Side-chain substitutions in a minibinder against a 4Fe-4S ferredoxin-type protein

The target is a 4Fe-4S ferredoxin-type domain-containing protein from Burkholderiales.

Target sequence: MTTTAPKALPTIDPQRCTGCGWCIAVCPPHVLSLQLLGAGPWGPKCSTLHDAPGCTGCALCAMRCPFDAIRMVRTVAGDAHEAITPQADGDA

Starting minibinder sequence: SPELAERINLKVMAEMRDETEELAASIKRAPKEHKDKILVMFRKMKADIEKMADEGKSEEEIRAKVIESFRKIKAVNDAWVAQQPP

A model of the two together, with the target as the first chain:
Amino acid sequence: MTTTAPKALPTIDPQRCTGCGWCIAVCPPHVLSLQLLGAGPWGPKCSTLHDAPGCTGCALCAMRCPFDAIRMVRTVAGDAHEAITPQADGDA
Amino acid sequence: SPELAERINLKVMAEMRDETEELAASIKRAPKEHKDKILVMFRKMKADIEKMADEGKSEEEIRAKVIESFRKIKAVNDAWVAQQPP
């Protein structure tokens, strides 16, 4: 049993996401939700992939985001590139 | 509650789908400087409506603020587009 198909999952850049909700509205399986960036009960929210197994990899969220906050990153079982939690990008 | 403001914002965007999709596409193809300007305006709107929800403003009041803010953002973007070469 494997989900090794090289589908892409959305990765959201919190420095660009406004919490506008365009990606949530367009997501057919509804796997994105707004989550608080900080630990407090208020503050800026960011779109978050809360149900990665439910994502189909359609990329509609990335295509709709006007601020380029979402990039599709391939997830490959056994590929250390995605299984490691390094910051893939520095502060840009 | 901040969840209320979020829900109202999403509902307004769905109700104004033609305008919001047109706006999103316009911002999407704009240079980063313009995208960043619009981004800041959206963050201000989100902060404003979340504060209203925390203060206990009615759903009608919050909805009106969302519509007003979106229209202001659209107007700024449209003015910028009108100044660009064809």

All structures, and all judgements of whether a substitution strengthens, weakens or maintains binding, come from computation rather than measurement.

1. The first round makes K46N in the binder's third helix, and the variant ranks higher than the starting design. Lysine lies against target G19 and hydrogen-bonds to its backbone. Asparagine keeps both interactions and adds a bond to the backbone of target T18, suggesting that a short amide fits this loop well. Elsewhere, binder L10 meets target I24 and A25, while target K45 gains contact with binder E50 and loses its salt bridge to binder E6. This variant becomes the template, the design on which further substitutions are made.

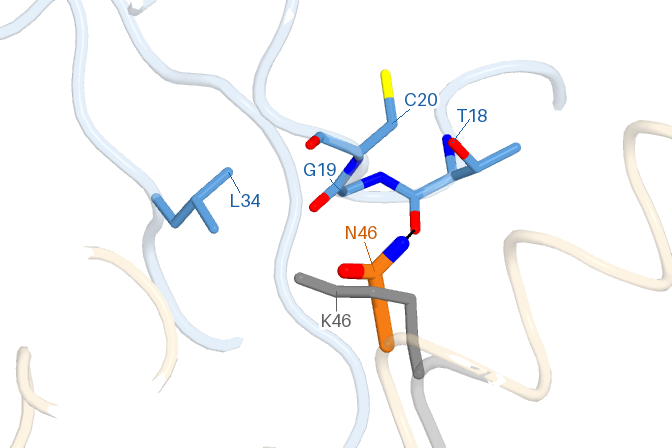
K46N beside target T18, G19, C20 and L34, with the old side chain in gray, the new one in orange and target residues in blue. Dashes in these pictures mark polar contacts in a single prediction; the text goes by what most predictions agree on, which may be fewer bonds.

2. With L39K, also in the third helix, predicted affinity is lower. Lysine touches the same target residues as leucine, R16, T18 and F67, but the salt bridge between binder D36 and target R16 disappears. A positive charge is probably unwelcome between an arginine and an aromatic ring. The template keeps L39.

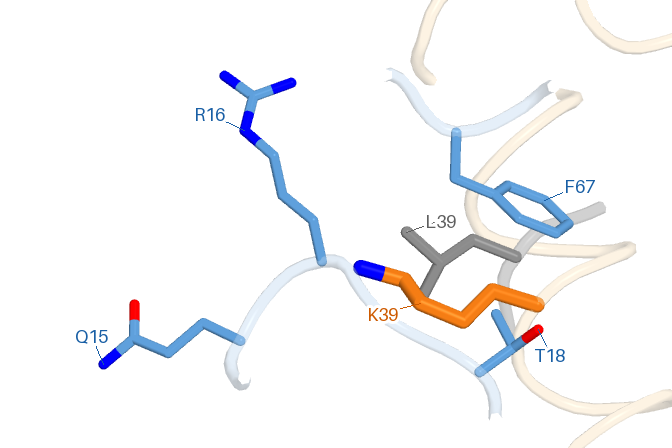
L39K with target Q15, R16, T18 and F67.

3. N46R scores below the template. Arginine retains the contact and backbone hydrogen bond with target G19 but gives up the bond to target T18, and binder E50 loses a salt bridge to target K45. Both long, basic residues tried here miss the T18 backbone, which may explain the preference for asparagine. N46 stays.

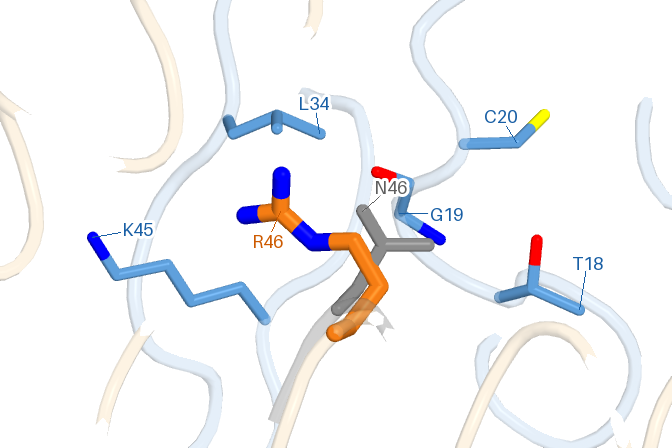
N46R with target T18, G19, C20, L34 and K45.

4. After K35L in the third helix, computed binding goes down sharply. Lysine forms a salt bridge with target D68, whereas the leucine variant cannot be placed reliably on the target. Removing the charge pair may contribute, but without a dependable structure the cause remains open. The substitution is discarded.

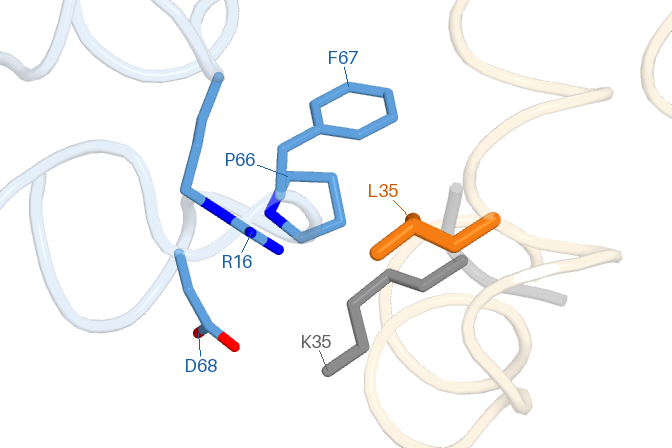
K35L with target R16, P66, F67 and D68.

5. A47I, farther along the third helix, is expected to enhance affinity. Alanine has no consistent contact with the target, while isoleucine reaches target P44, and binder D54 gains a hydrogen bond to target W42. The larger aliphatic side chain appears to give the proline ring a nonpolar surface to rest on. I47 joins N46 in the template.

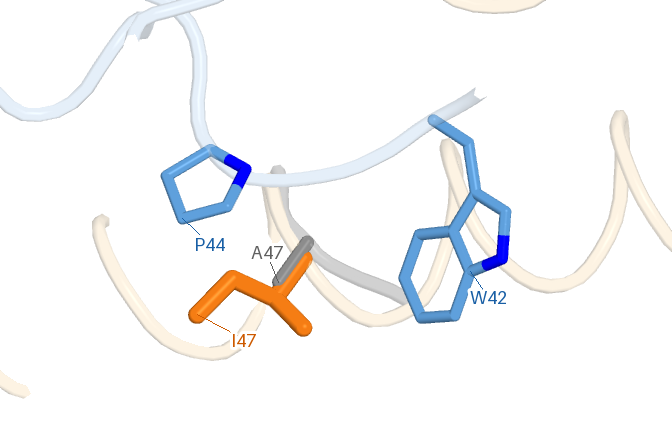
A47I with target W42 and P44.

6. K51I, one helical turn onward, ranks much lower. Both side chains lie against target W42, but binder D54 loses its hydrogen bond to that tryptophan and binder K35 parts from target P66 and F67. A flexible, charged residue may suit this position better than a branched hydrophobic one, although the local contacts do not explain the size of the drop. K51 is retained.

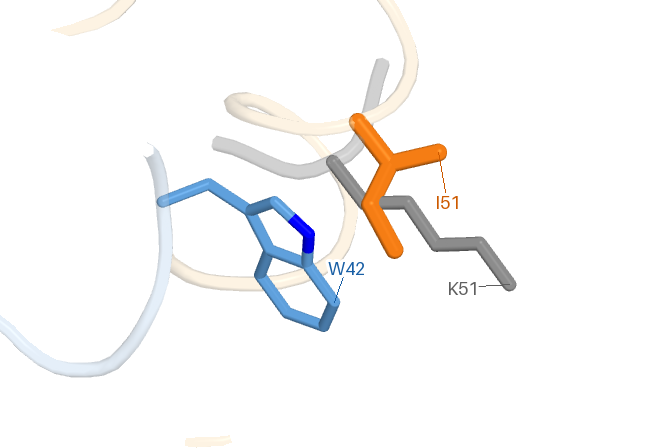
K51I with target W42.

7. The third-helix pair F42T/E50D scores above the template. At binder position 42, threonine keeps phenylalanine's contacts with target T18 and F67 but no longer reaches target C20 or W22. Binder R17 and E21 now lie against that tryptophan. At position 50, aspartate preserves the contact and salt bridge with target K45, while also touching target W42 and hydrogen-bonding to the backbone of target G43. The shorter acid plausibly fits this loop more closely, but neither substitution can be credited alone. Both are carried forward.

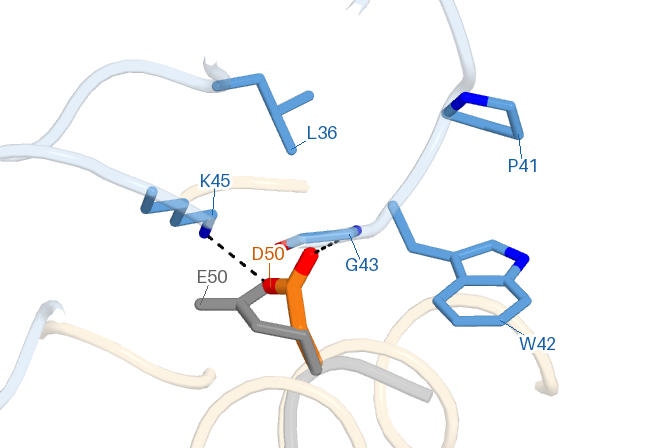
E50D with target L36, P41, W42, G43 and K45.

8. With D50W, predicted affinity is far lower. Tryptophan spreads across target G19, G43, P44 and K45, yet forms neither the salt bridge to K45 nor the hydrogen bond to G43. Broad contact from a bulky ring seems a poor replacement for these specific polar interactions. The template keeps D50.

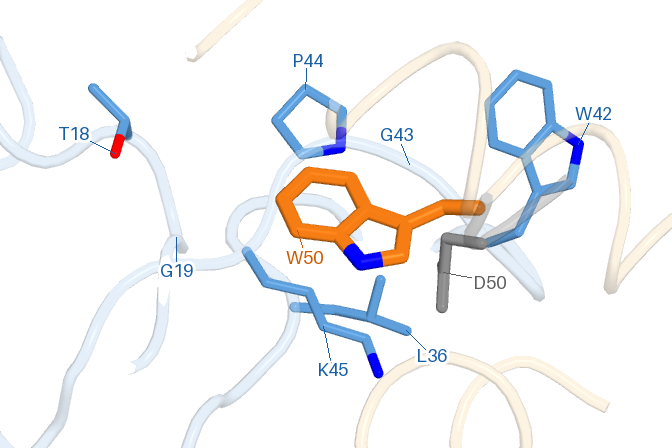
D50W with target residues including G19, W42, G43, P44 and K45.

9. M13L, in the first helix, leaves computed binding essentially unchanged. Methionine touches target G21 and W22, whereas leucine touches target W22 and A25. Binder L23 and F70 replace binder R17 and E21 against the tryptophan, and E21 loses its salt bridge to target R64. These exchanges may roughly cancel, with either hydrophobic residue able to cover W22. M13 remains.

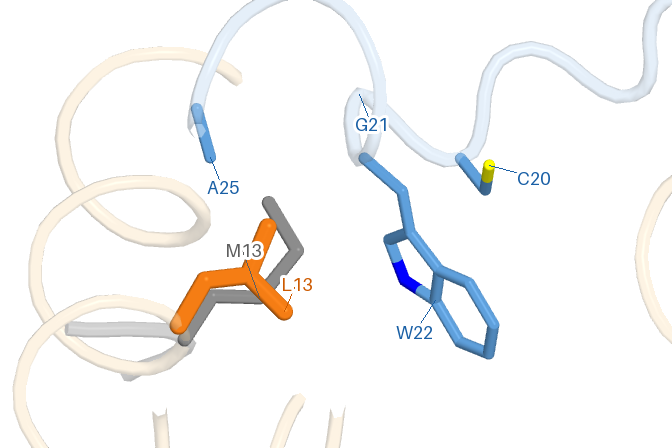
M13L with target C20, G21, W22 and A25.

10. K51W is expected to reduce affinity greatly. The new ring contacts target W42, as lysine does, but binder D50 loses its own contact with W42, and the binder residues around target W22 rearrange. As with isoleucine, a more hydrophobic residue at position 51 finds no additional partner, so lysine's charge or flexibility may matter in ways the contacts do not show. The template is unchanged.

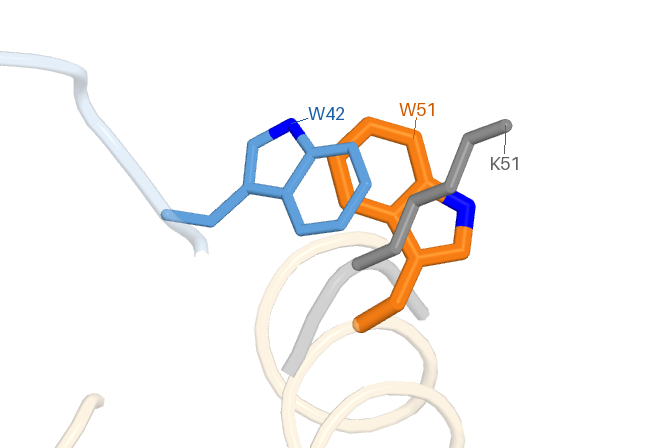
K51W with target W42.

11. N9D/A24V, spanning the first and second helices, ranks about level with the template. Asparagine hydrogen-bonds to the backbone of target C20, while aspartate only grazes that residue. Valine occupies alanine's place against target W22 and P66, and binder K28 loses a backbone hydrogen bond to target A62. Both substitutions may be mild, or one may offset the other. Neither is adopted.

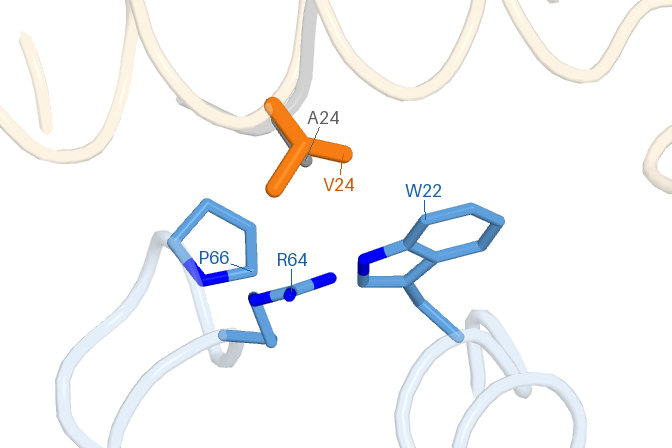
A24V with target W22, R64 and P66.

12. With I47H/K51D, computed binding goes down steeply. In the template, isoleucine covers target W42, G43 and P44, and lysine also rests on W42. Neither replacement holds a steady contact with the target. Releasing this loop is a likely cause, although the round cannot divide the loss between the two substitutions. I47 and K51 stay.

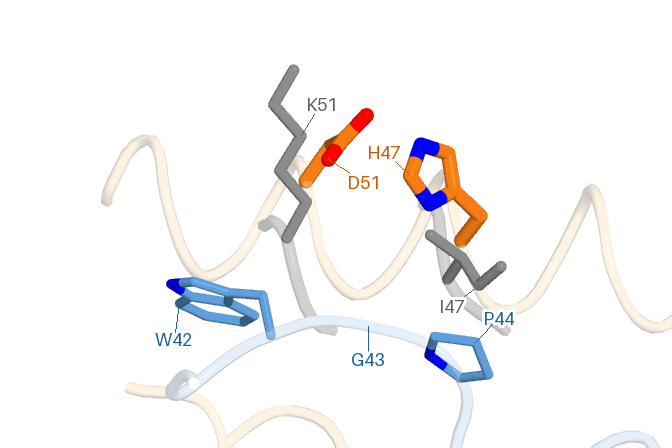
I47H/K51D with target W42, G43 and P44.

13. For K35M/R43T, both in the third helix, predicted affinity is about the same. Methionine lies against target F67 and D68 without lysine's salt bridge to D68. Threonine keeps arginine's contact with target T18 but lacks its hydrogen bond to the backbone of target Q15. Neither polar interaction seems indispensable in this combination, so charge loss alone is a doubtful explanation for the K35L result. The pair is not carried forward.

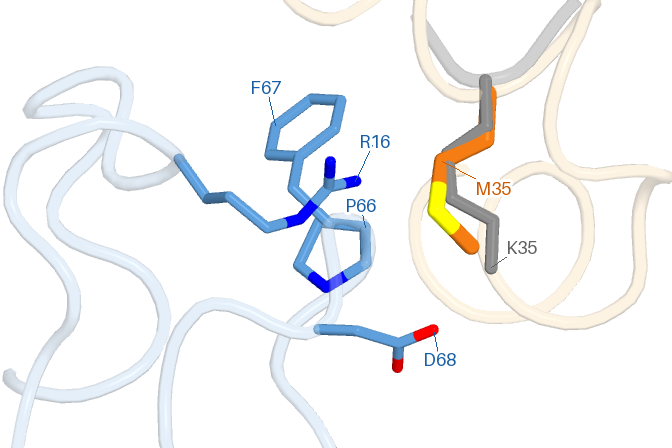
K35M with target R16, P66, F67 and D68.

14. I47A, a return to the starting residue, scores far below the template. Alanine maintains none of isoleucine's contacts with target W42, G43 and P44. Since binder K51 is left in place, this round isolates position 47 and supports the inference from round 5 that a substantial nonpolar side chain is needed to reach the loop. I47 is kept.

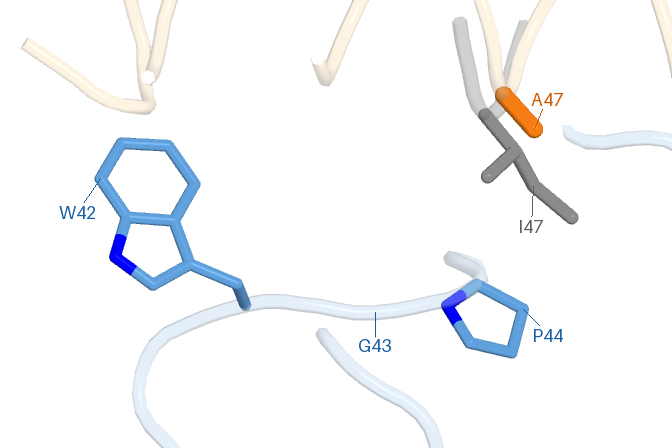
I47A with target W42, G43 and P44.

15. E21D/L39K, in the second and third helices, ranks much lower. Aspartate retains the salt bridge to target R64 but loses glutamate's contact with target W22. Lysine again touches target R16, T18 and F67, and again the bridge from binder D36 to R16 is lost. The repetition suggests an electrostatic cost at position 39, though the larger drop than in round 2 could reflect either E21D or the altered template. Both substitutions are dropped.

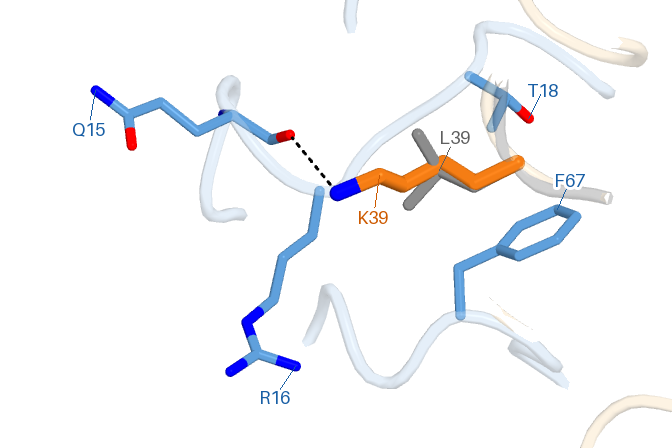
L39K with target Q15, R16, T18 and F67.

16. L39Y is expected to reduce affinity. Tyrosine preserves leucine's contacts with target R16, T18 and F67 and adds a hydrogen bond to the backbone of target Q15. Meanwhile, binder L23 and I27 replace binder R17 and E21 against target W22. The contacts offer no clear cause, but together with the lysine results they suggest that this site prefers a compact aliphatic residue. L39 remains.

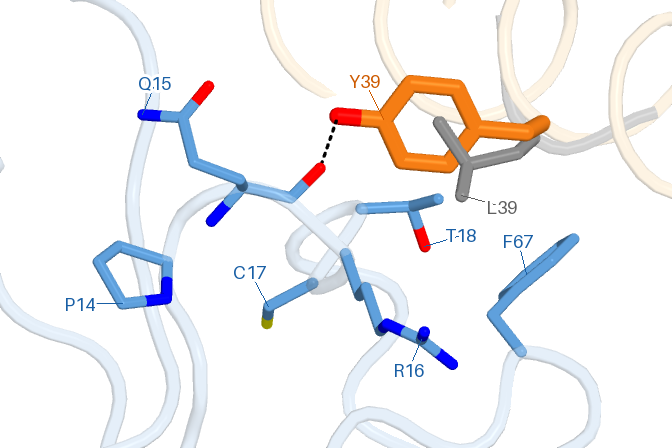
L39Y with target P14, Q15, R16, C17, T18 and F67.

The best design overall is the template established in round 7. It carries F42T/K46N/A47I/E50D, all in the third helix, ranks far higher than the starting design and has a confidently predicted interface.

Final sequence: SPELAERINLKVMAEMRDETEELAASIKRAPKEHKDKILVMTRKMNIDIDKMADEGKSEEEIRAKVIESFRKIKAVNDAWVAQQPP

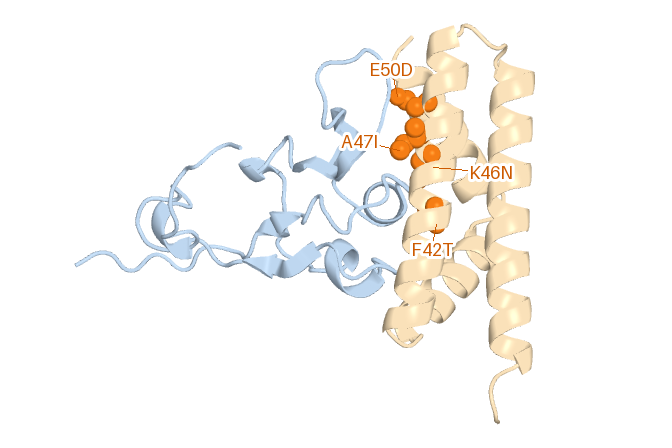
The whole final complex, with the target in pale blue, the binder in pale orange and side chains that differ from the start as orange spheres.

The predictions favor a binder whose third helix closely follows the target's loops. Along target W42 to K45, they favor a sizeable aliphatic residue at binder position 47, lysine at 51, and an acid at 50 that pairs with target K45. Aspartate at 50 also bonds to the loop backbone, though its advantage over glutamate is seen only together with threonine at binder position 42. Beside target T18 and G19, the preference at binder position 46 is a short amide that can hydrogen-bond to the backbone. Against target R16, T18 and F67, it is leucine at binder position 39.

The first two helices cover target W22 and P66 and appear to allow some latitude, since M13L and N9D/A24V barely alter computed binding. Binder position 35 accepts lysine, or methionine when accompanied by R43T, but leucine there is strongly disfavored. The predictions also argue against long basic residues at binder position 46, lysine or tyrosine at 39, alanine at 47, tryptophan at 50, isoleucine or tryptophan at 51, and the I47H/K51D pair. Added hydrophobic bulk is favored where it reaches an otherwise untouched surface, as at 47, and disfavored where it replaces the charged residues at 50 and 51.